A binder for this tetratricopeptide repeat protein from Chlamydiota has to cover a helical surface of mixed chemistry, where aliphatic and aromatic side chains lie among charged and polar ones. It must bury the nonpolar patches without depriving the polar groups of partners. Because the structures here are computed rather than measured, every effect on binding is a prediction.

The target sequence is MASFEKYKKDIPLLVEAGLIAIKQGDEDSAKKLFEGVHAIDPANPNVNMGYALIALHKMDLSVAERKFNEVIAKDKTHYQAKAFLSFTYVLSAIEVKDTQKQLSYLKKGADLAEEVINKSDLQSTRELAQSVLDWETQLQEKAQATRAPGF

The starting minibinder, of 68 residues, is MSKLFKKLFGVKAARKAKDKLFDEIIDLLDDDDEESKEKIMRLIMEIIDIPIFQFIYDLYNYEYEEDE

Modelled complex:
Amino acid sequence: MASFEKYKKDIPLLVEAGLIAIKQGDEDSAKKLFEGVHAIDPANPNVNMGYALIALHKMDLSVAERKFNEVIAKDKTHYQAKAFLSFTYVLSAIEVKDTQKQLSYLKKGADLAEEVINKSDLQSTRELAQSVLDWETQLQEKAQATRAPGF
Amino acid sequence: MSKLFKKLFGVKAARKAKDKLFDEIIDLLDDDDEESKEKIMRLIMEIIDIPIFQFIYDLYNYEYEEDE
């Protein structure tokens, strides 16, 4: 019987190295490191967190959204993923040109951010969500204030 | 050791830094020239790096320093 338990304590090091590789712009190394996490523990949420952050760092927002939602689908209390997903919605709102889509992204993001602020035990996660909520509020106000009837 | 952690890991200081960077993005959103778009992307990358660093810190369950 293969013993994968002895390698599970190395997962934080692999995740750390993967996140450092993302910050350095080294996508290939980051992917290999999260593949290593997957090989040790296929159900570890940091596999999809890692892939989502790779996508976010290259502004592939649809892939980032999908990967964060996969984390959340398996654990509805993963407030770190919800905070990053809310941030992803802010960036999506900045990119889209259709006002209804923009406001839809901002509302989804704000609802997630409010939930994270109220429920997460992790201070860093609550503070990220608070920033995102403030940014979404500013963008909503800007989008509504500058809108004029098209005639 | 504690001085280094205080400098690197203030959660409210990190939030203030992100908010300052986002204020710059807001100011550029009405500009449609290529230089403004490139600056927006650089600012987004700077913002993204802050919570990624905090993710690393949270993996090890370190306590954040109080901001002053």

Binder helix 1 lays Phe22 against target Val90, Ile94, Trp135 and Leu139, and the following loop pairs Asp30 with target Lys142. Helix 2 presents a nonpolar stripe running from Met41 to Leu59. Every substitution is made in the binder, and each mutant is compared with the reference, the best design up to that point.

Glu65→Ala ranks worse than the starting design. Neither side chain, late in helix 2, contacts the target steadily. Elsewhere, binder Asp49 gains a salt bridge to target Lys23, while binder Ile52, Leu59 and Tyr64 lose packing against target Lys23, Glu16 and Ser124, respectively. Any effect of the missing charge is presumably indirect.

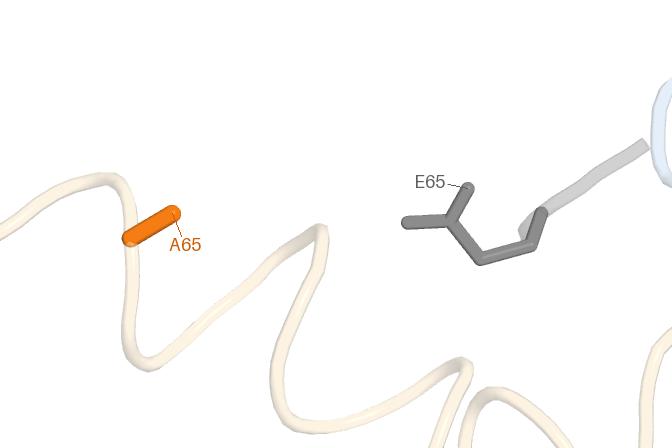
Glu65→Ala, with the old binder laid onto the new pose and no target residue near enough to draw; in the close-ups, old side chains are gray, new ones orange and target residues blue. Each close-up shows one of several predicted models, with close polar atoms joined by dashes; some don't hold up in repeat predictions, and the text doesn't count them.

With Lys7→Tyr/Arg15→Lys, both in helix 1, the modelled interaction gets stronger. Position 7 has no steady partner before or after. Lys15 keeps the arginine's packing on target Gln130 and its salt bridge to Asp134, but gives up target Glu127. Binder Asp49 and Phe53 meanwhile engage target Lys23, by a salt bridge and by packing. These distant contacts may contribute, though neither substitution can be credited alone. Both are carried forward in the new reference.

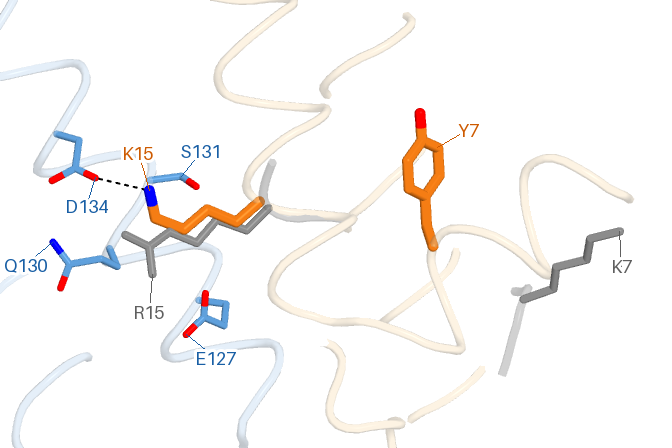
Arg15→Lys and Lys7→Tyr, shown with target Glu127, Gln130, Ser131 and Asp134.

Glu66→Lys decreases predicted affinity. The charge reversal lies near the binder's C-terminus, where neither residue holds a target contact. Binder Val11 and Tyr62 gain packing on target Ser124 and Leu122, while binder Leu59 and Tyr64 lose theirs on target Glu16 and Ser124. This exchange offers no clear explanation.

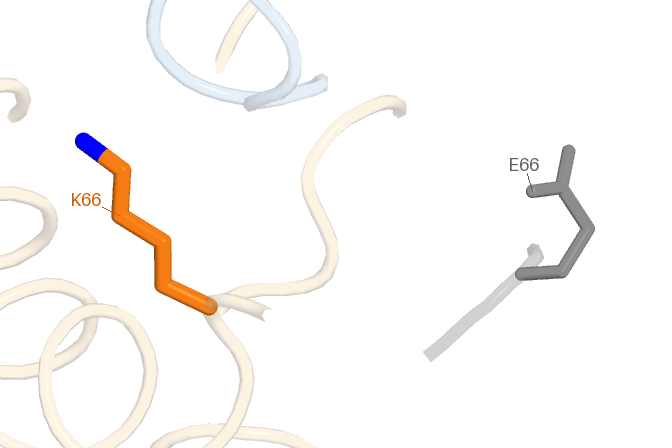
Glu66→Lys, with the old binder laid onto the new pose and no target residue close enough to appear.

For Lys18→Ala, the modelled interface deteriorates. Alanine still touches target Trp135, but a methyl group offers an indole ring less surface than lysine's long aliphatic stem. Along helix 1, binder Val11 leaves target Gln123, and binder Lys15 loses both target Gln130 and the salt bridge to Asp134. Binder Ile48 gains some packing, yet the pattern suggests that Lys18 helps to seat its helix.

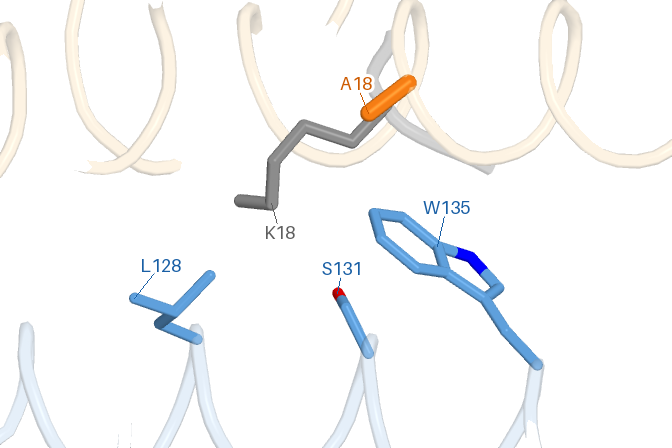
Lys18→Ala beside target Leu128, Ser131 and Trp135.

Ile26→Tyr/Met45→Tyr ranks far worse. In the reference, Ile26 of helix 1 rests on target Leu139, and Met45 of helix 2 on target His57 and Met59. The mutant cannot be placed reliably on the target, so its contacts are unknown. Rigid phenol rings may be too bulky for these sites, but either substitution could be responsible.

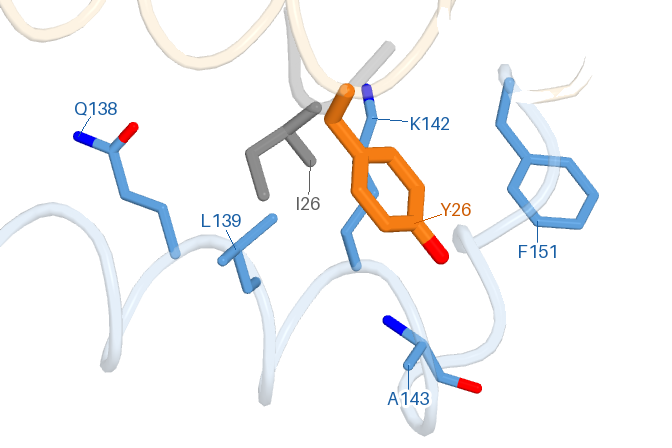
Ile26→Tyr with target Gln138, Leu139, Lys142, Ala143 and Phe151.

Phe55→Tyr leaves predicted affinity essentially unchanged. This helix 2 ring packs among target Leu19, Asn46, Met49, Leu53 and Gln80. Tyrosine retains Leu19, Met49 and Gln80, loses Leu53, and hydrogen bonds to Asn46. The partly polar pocket appears to accommodate a hydroxyl without rewarding it, and the reference keeps phenylalanine.

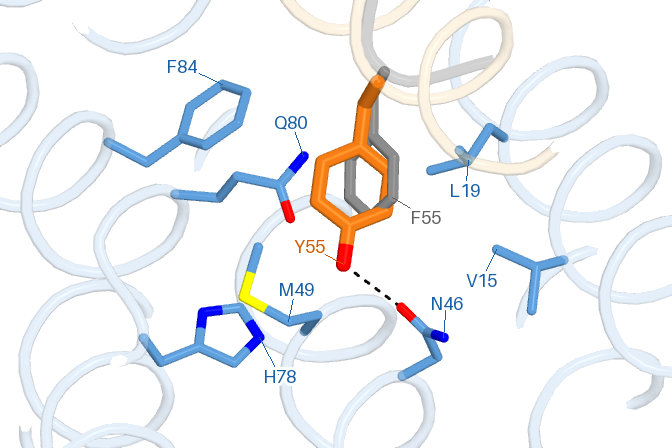
Phe55→Tyr among target Val15, Leu19, Asn46, Met49, His78, Gln80 and Phe84.

With Asp30→Thr, the modelled interaction gets much weaker. The loop aspartate forms a salt bridge with target Lys142, which the neutral threonine only grazes. Binder Ile26 now packs on that lysine, while binder Phe22, Met45 and Tyr64 lose target Val90, Met59 and Ser124. The ion pair plausibly anchors this end of the binder, although aspartate may also shape the loop.

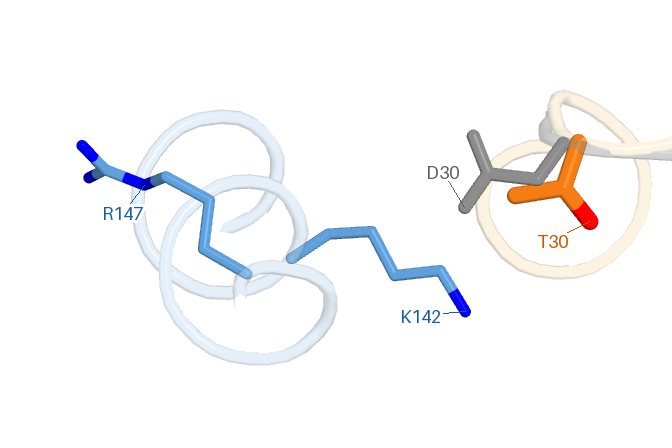
Asp30→Thr near target Lys142 and Arg147.

Ile26→Lys/Tyr64→Phe sharply decreases predicted affinity, and no dependable pose emerges. The first substitution puts a charge where isoleucine meets target Leu139, and the second removes the hydroxyl from a helix 2 ring that lies against target Ser124. The lysine is chemically the likelier cause, being poorly matched to leucine and close to target Lys142, but the two are not tested separately.

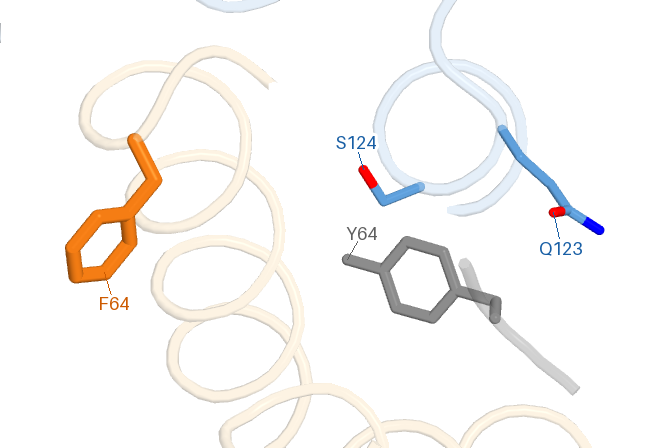
Tyr64→Phe with target Gln123 and Ser124, the mutant laid onto the earlier design's pose.

Val11→Gln/Phe22→Val ranks much worse, with the binder's position again unresolved. Val11 had packed on target Gln123 and Glu127, and Phe22 on target Val90, Ile94, Trp135 and Leu139. Valine would be expected to leave much of that hydrophobic pocket empty, though a cost from the longer, polar Gln11 cannot be excluded.

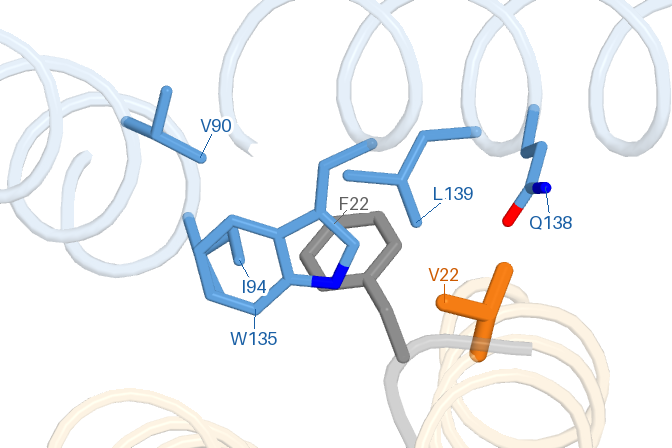
Phe22→Val with target Val90, Ile94, Trp135, Gln138 and Leu139.

For Phe22→Tyr, the modelled interface deteriorates severely, leaving no trustworthy pose. Here a single hydroxyl is the only difference. Among the nonpolar side chains that surround Phe22, it would probably be crowded, or stripped of water without a compensating hydrogen bond. The same addition is tolerated at binder position 55, where target Asn46 supplies a partner.

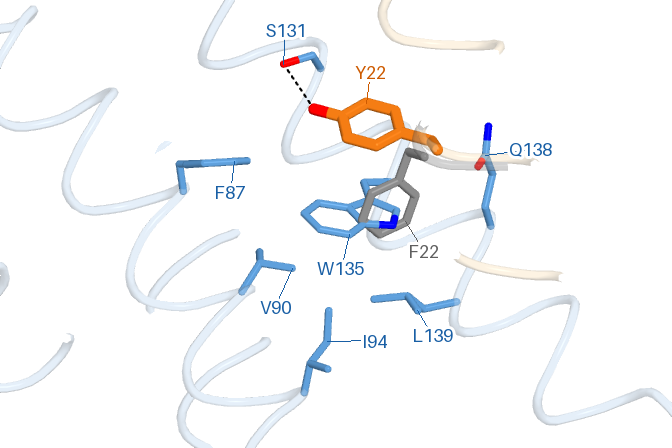
Phe22→Tyr with target Phe87, Val90, Ile94, Ser131, Trp135, Gln138 and Leu139.

Pro51→Met increases predicted affinity. Proline, within helix 2, packs on target Phe84 and Leu128; methionine keeps both and also reaches Phe87. Its flexible side chain suits an aromatic patch, and it restores the backbone NH that proline denies a helix. Helix 1 adjusts as well: Lys15 trades its salt bridge with target Asp134 for a hydrogen bond to Ser131, binder Lys18 gains target Leu128, and binder Asp19 no longer sits near the like charge of target Asp134. Any of these may contribute. Met51 joins Tyr7 and Lys15 in the reference.

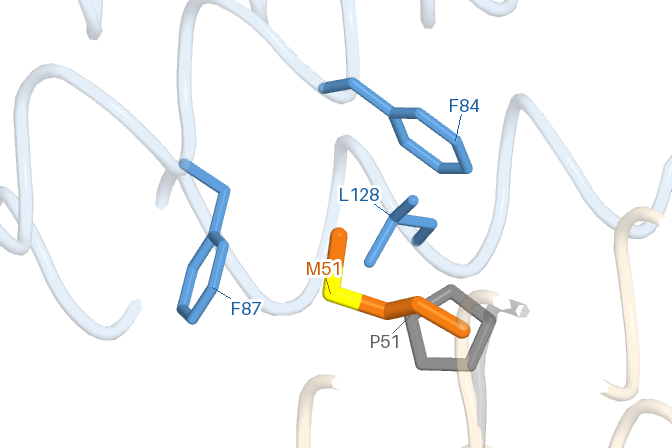
Pro51→Met against target Phe84, Phe87 and Leu128.

Leu59→Gln/Glu66→Lys ranks level with the reference and is not retained. Binder position 59 exchanges packing on target Val15 for a hydrogen bond to target Asn46, and Lys66 merely brushes target Asp121. The polar contact may replace the nonpolar one, although the contacts do not show why Lys66, unfavorable alone in the earlier reference, is tolerated in this combination.

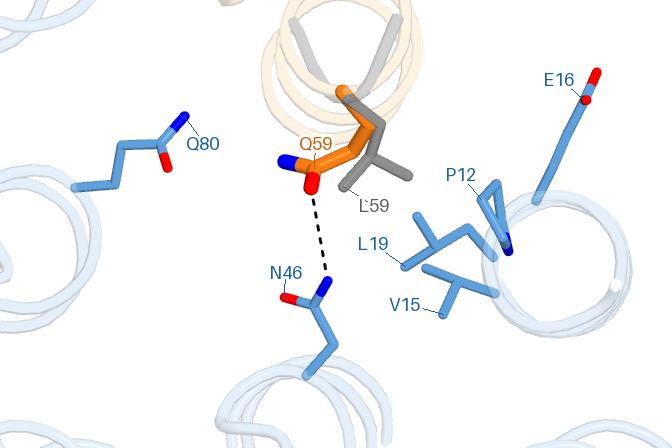
Leu59→Gln with target Pro12, Val15, Glu16, Leu19, Asn46 and Gln80.

Phe55→Leu makes little difference to the modelled interaction. The smaller side chain keeps target Leu53, Gln80 and Phe84 but no longer reaches Leu19 or Met49, while binder Leu59 regains target Glu16. Together with the tyrosine result, this suggests that the pocket accepts various sizeable hydrophobic groups and does not need a ring. Phe55 stays.

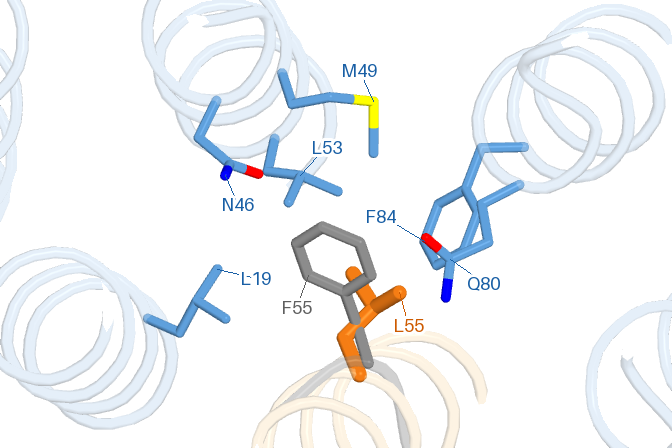
Phe55→Leu among target Leu19, Asn46, Met49, Leu53, Gln80 and Phe84.

With Phe22→Met/Asp49→Pro, predicted affinity decreases steeply. Methionine retains only target Trp135 from the phenylalanine's pocket. Proline gives up the aspartate's salt bridge and backbone hydrogen bond to target Lys23, and may also distort helix 2. Binder Lys15 and Lys18 lose target Ser131 and Leu128, and scattered new contacts do not appear to compensate. The blame cannot be divided, but the result agrees with the other mutants at position 22.

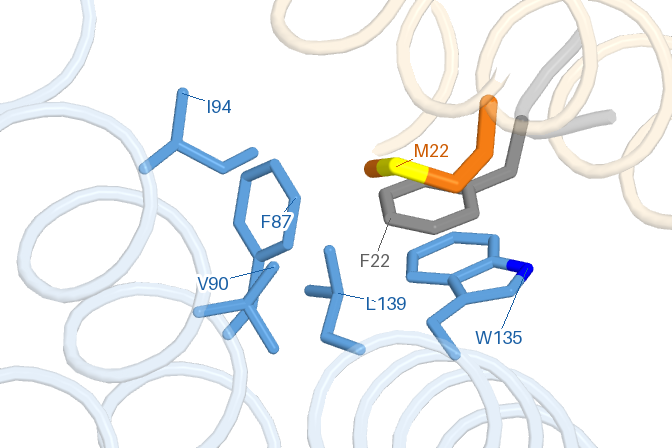
Phe22→Met with target Phe87, Val90, Ile94, Trp135 and Leu139.

Ile48→Thr/Met51→Leu makes the modelled interaction weaker. Leu51 touches the same target residues as methionine, whereas Thr48 keeps target Leu56 but exchanges Phe87 for His57. Binder Asp49 gains a hydrogen bond to that histidine, and binder Met45 loses target Met59. A smaller, polar residue in the nonpolar stripe is a plausible cause, although leucine's branched shape may also matter.

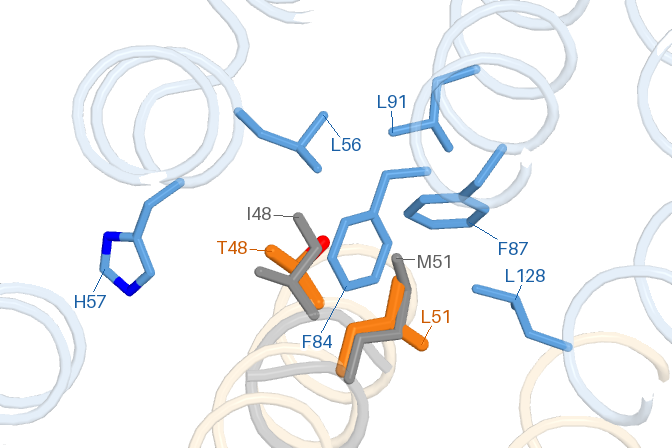
Met51→Leu and Ile48→Thr with target Leu56, His57, Phe84, Phe87, Leu91 and Leu128.

After Tyr60→Asp/Glu66→Lys, the modelled interface is about as good as before. Tyr60 packs on target Glu16 and hydrogen bonds to it; aspartate loses both interactions and brings a like charge close. Lys66 has no steady partner. Solvent may screen the repulsion at this edge of the site, but the contacts alone do not explain the tolerance. The reference is unchanged.

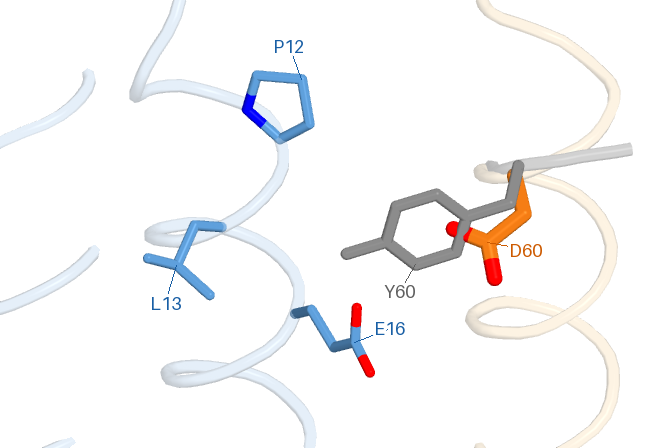
Tyr60→Asp near target Pro12, Leu13 and Glu16.

Leu8→Ser/Met51→Val ranks about the same as the reference, which it does not replace. Serine gives up the leucine's packing on target Gln123, and valine keeps target Phe84 and Leu128 without reaching Phe87. Unless Ser8 hides a loss, the Phe87 contact is therefore dispensable at position 51, and the earlier gain may owe more to removing proline from the helix.

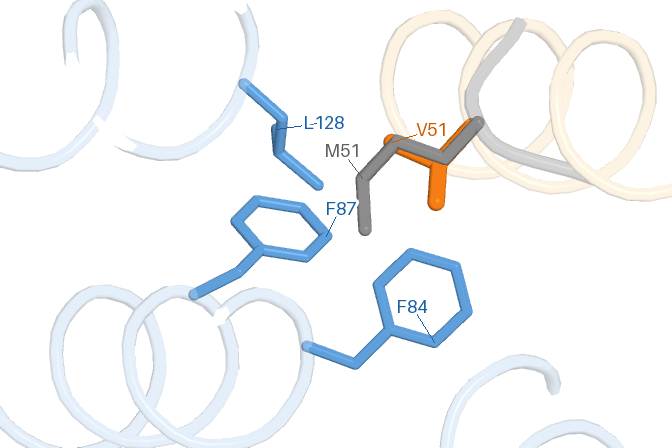
Met51→Val against target Phe84, Phe87 and Leu128.

The best design overall carries Lys7→Tyr/Arg15→Lys/Pro51→Met and ranks better than the start. Its interface is predicted with confidence, and in this model binder Tyr7 hydrogen bonds to target Ser124.

Its sequence is MSKLFKYLFGVKAAKKAKDKLFDEIIDLLDDDDEESKEKIMRLIMEIIDIMIFQFIYDLYNYEYEEDE

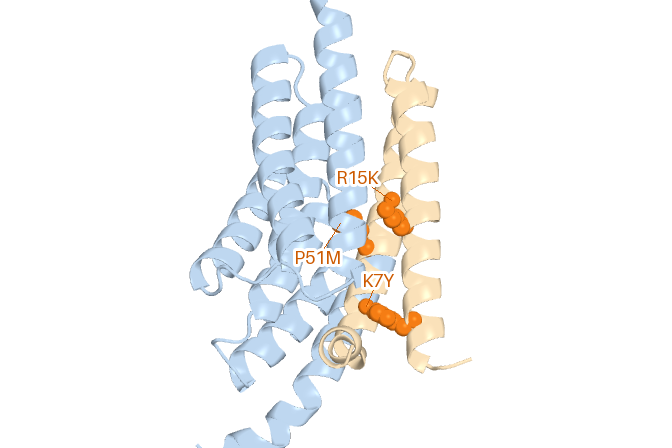
The whole final complex, with the target pale blue, the binder pale orange and the side chains that differ from the start as orange spheres.

The predictions favor a binder with a nonpolar core held between polar contacts. The clearest preferences, each shown by a single substitution, are phenylalanine at position 22 for the pocket of target Val90, Ile94, Trp135 and Leu139, aspartate at 30 opposite target Lys142, and the long lysine at 18 beside target Trp135. At 51, methionine is favored over proline against target Phe84 and Leu128, and valine may serve too. Paired substitutions suggest, less firmly, keeping aliphatic side chains at 26, 45 and 48, aspartate at 49 for target Lys23, and Tyr7 with Lys15. Position 55 accepts phenylalanine, tyrosine or leucine, and 8, 59 and 60 appear permissive in the combinations tried. The models argue against a hydroxyl or a smaller side chain at 22, against losing the charge at 30, and against assuming that residues without target contacts, such as binder Glu65 and Glu66, can be changed freely.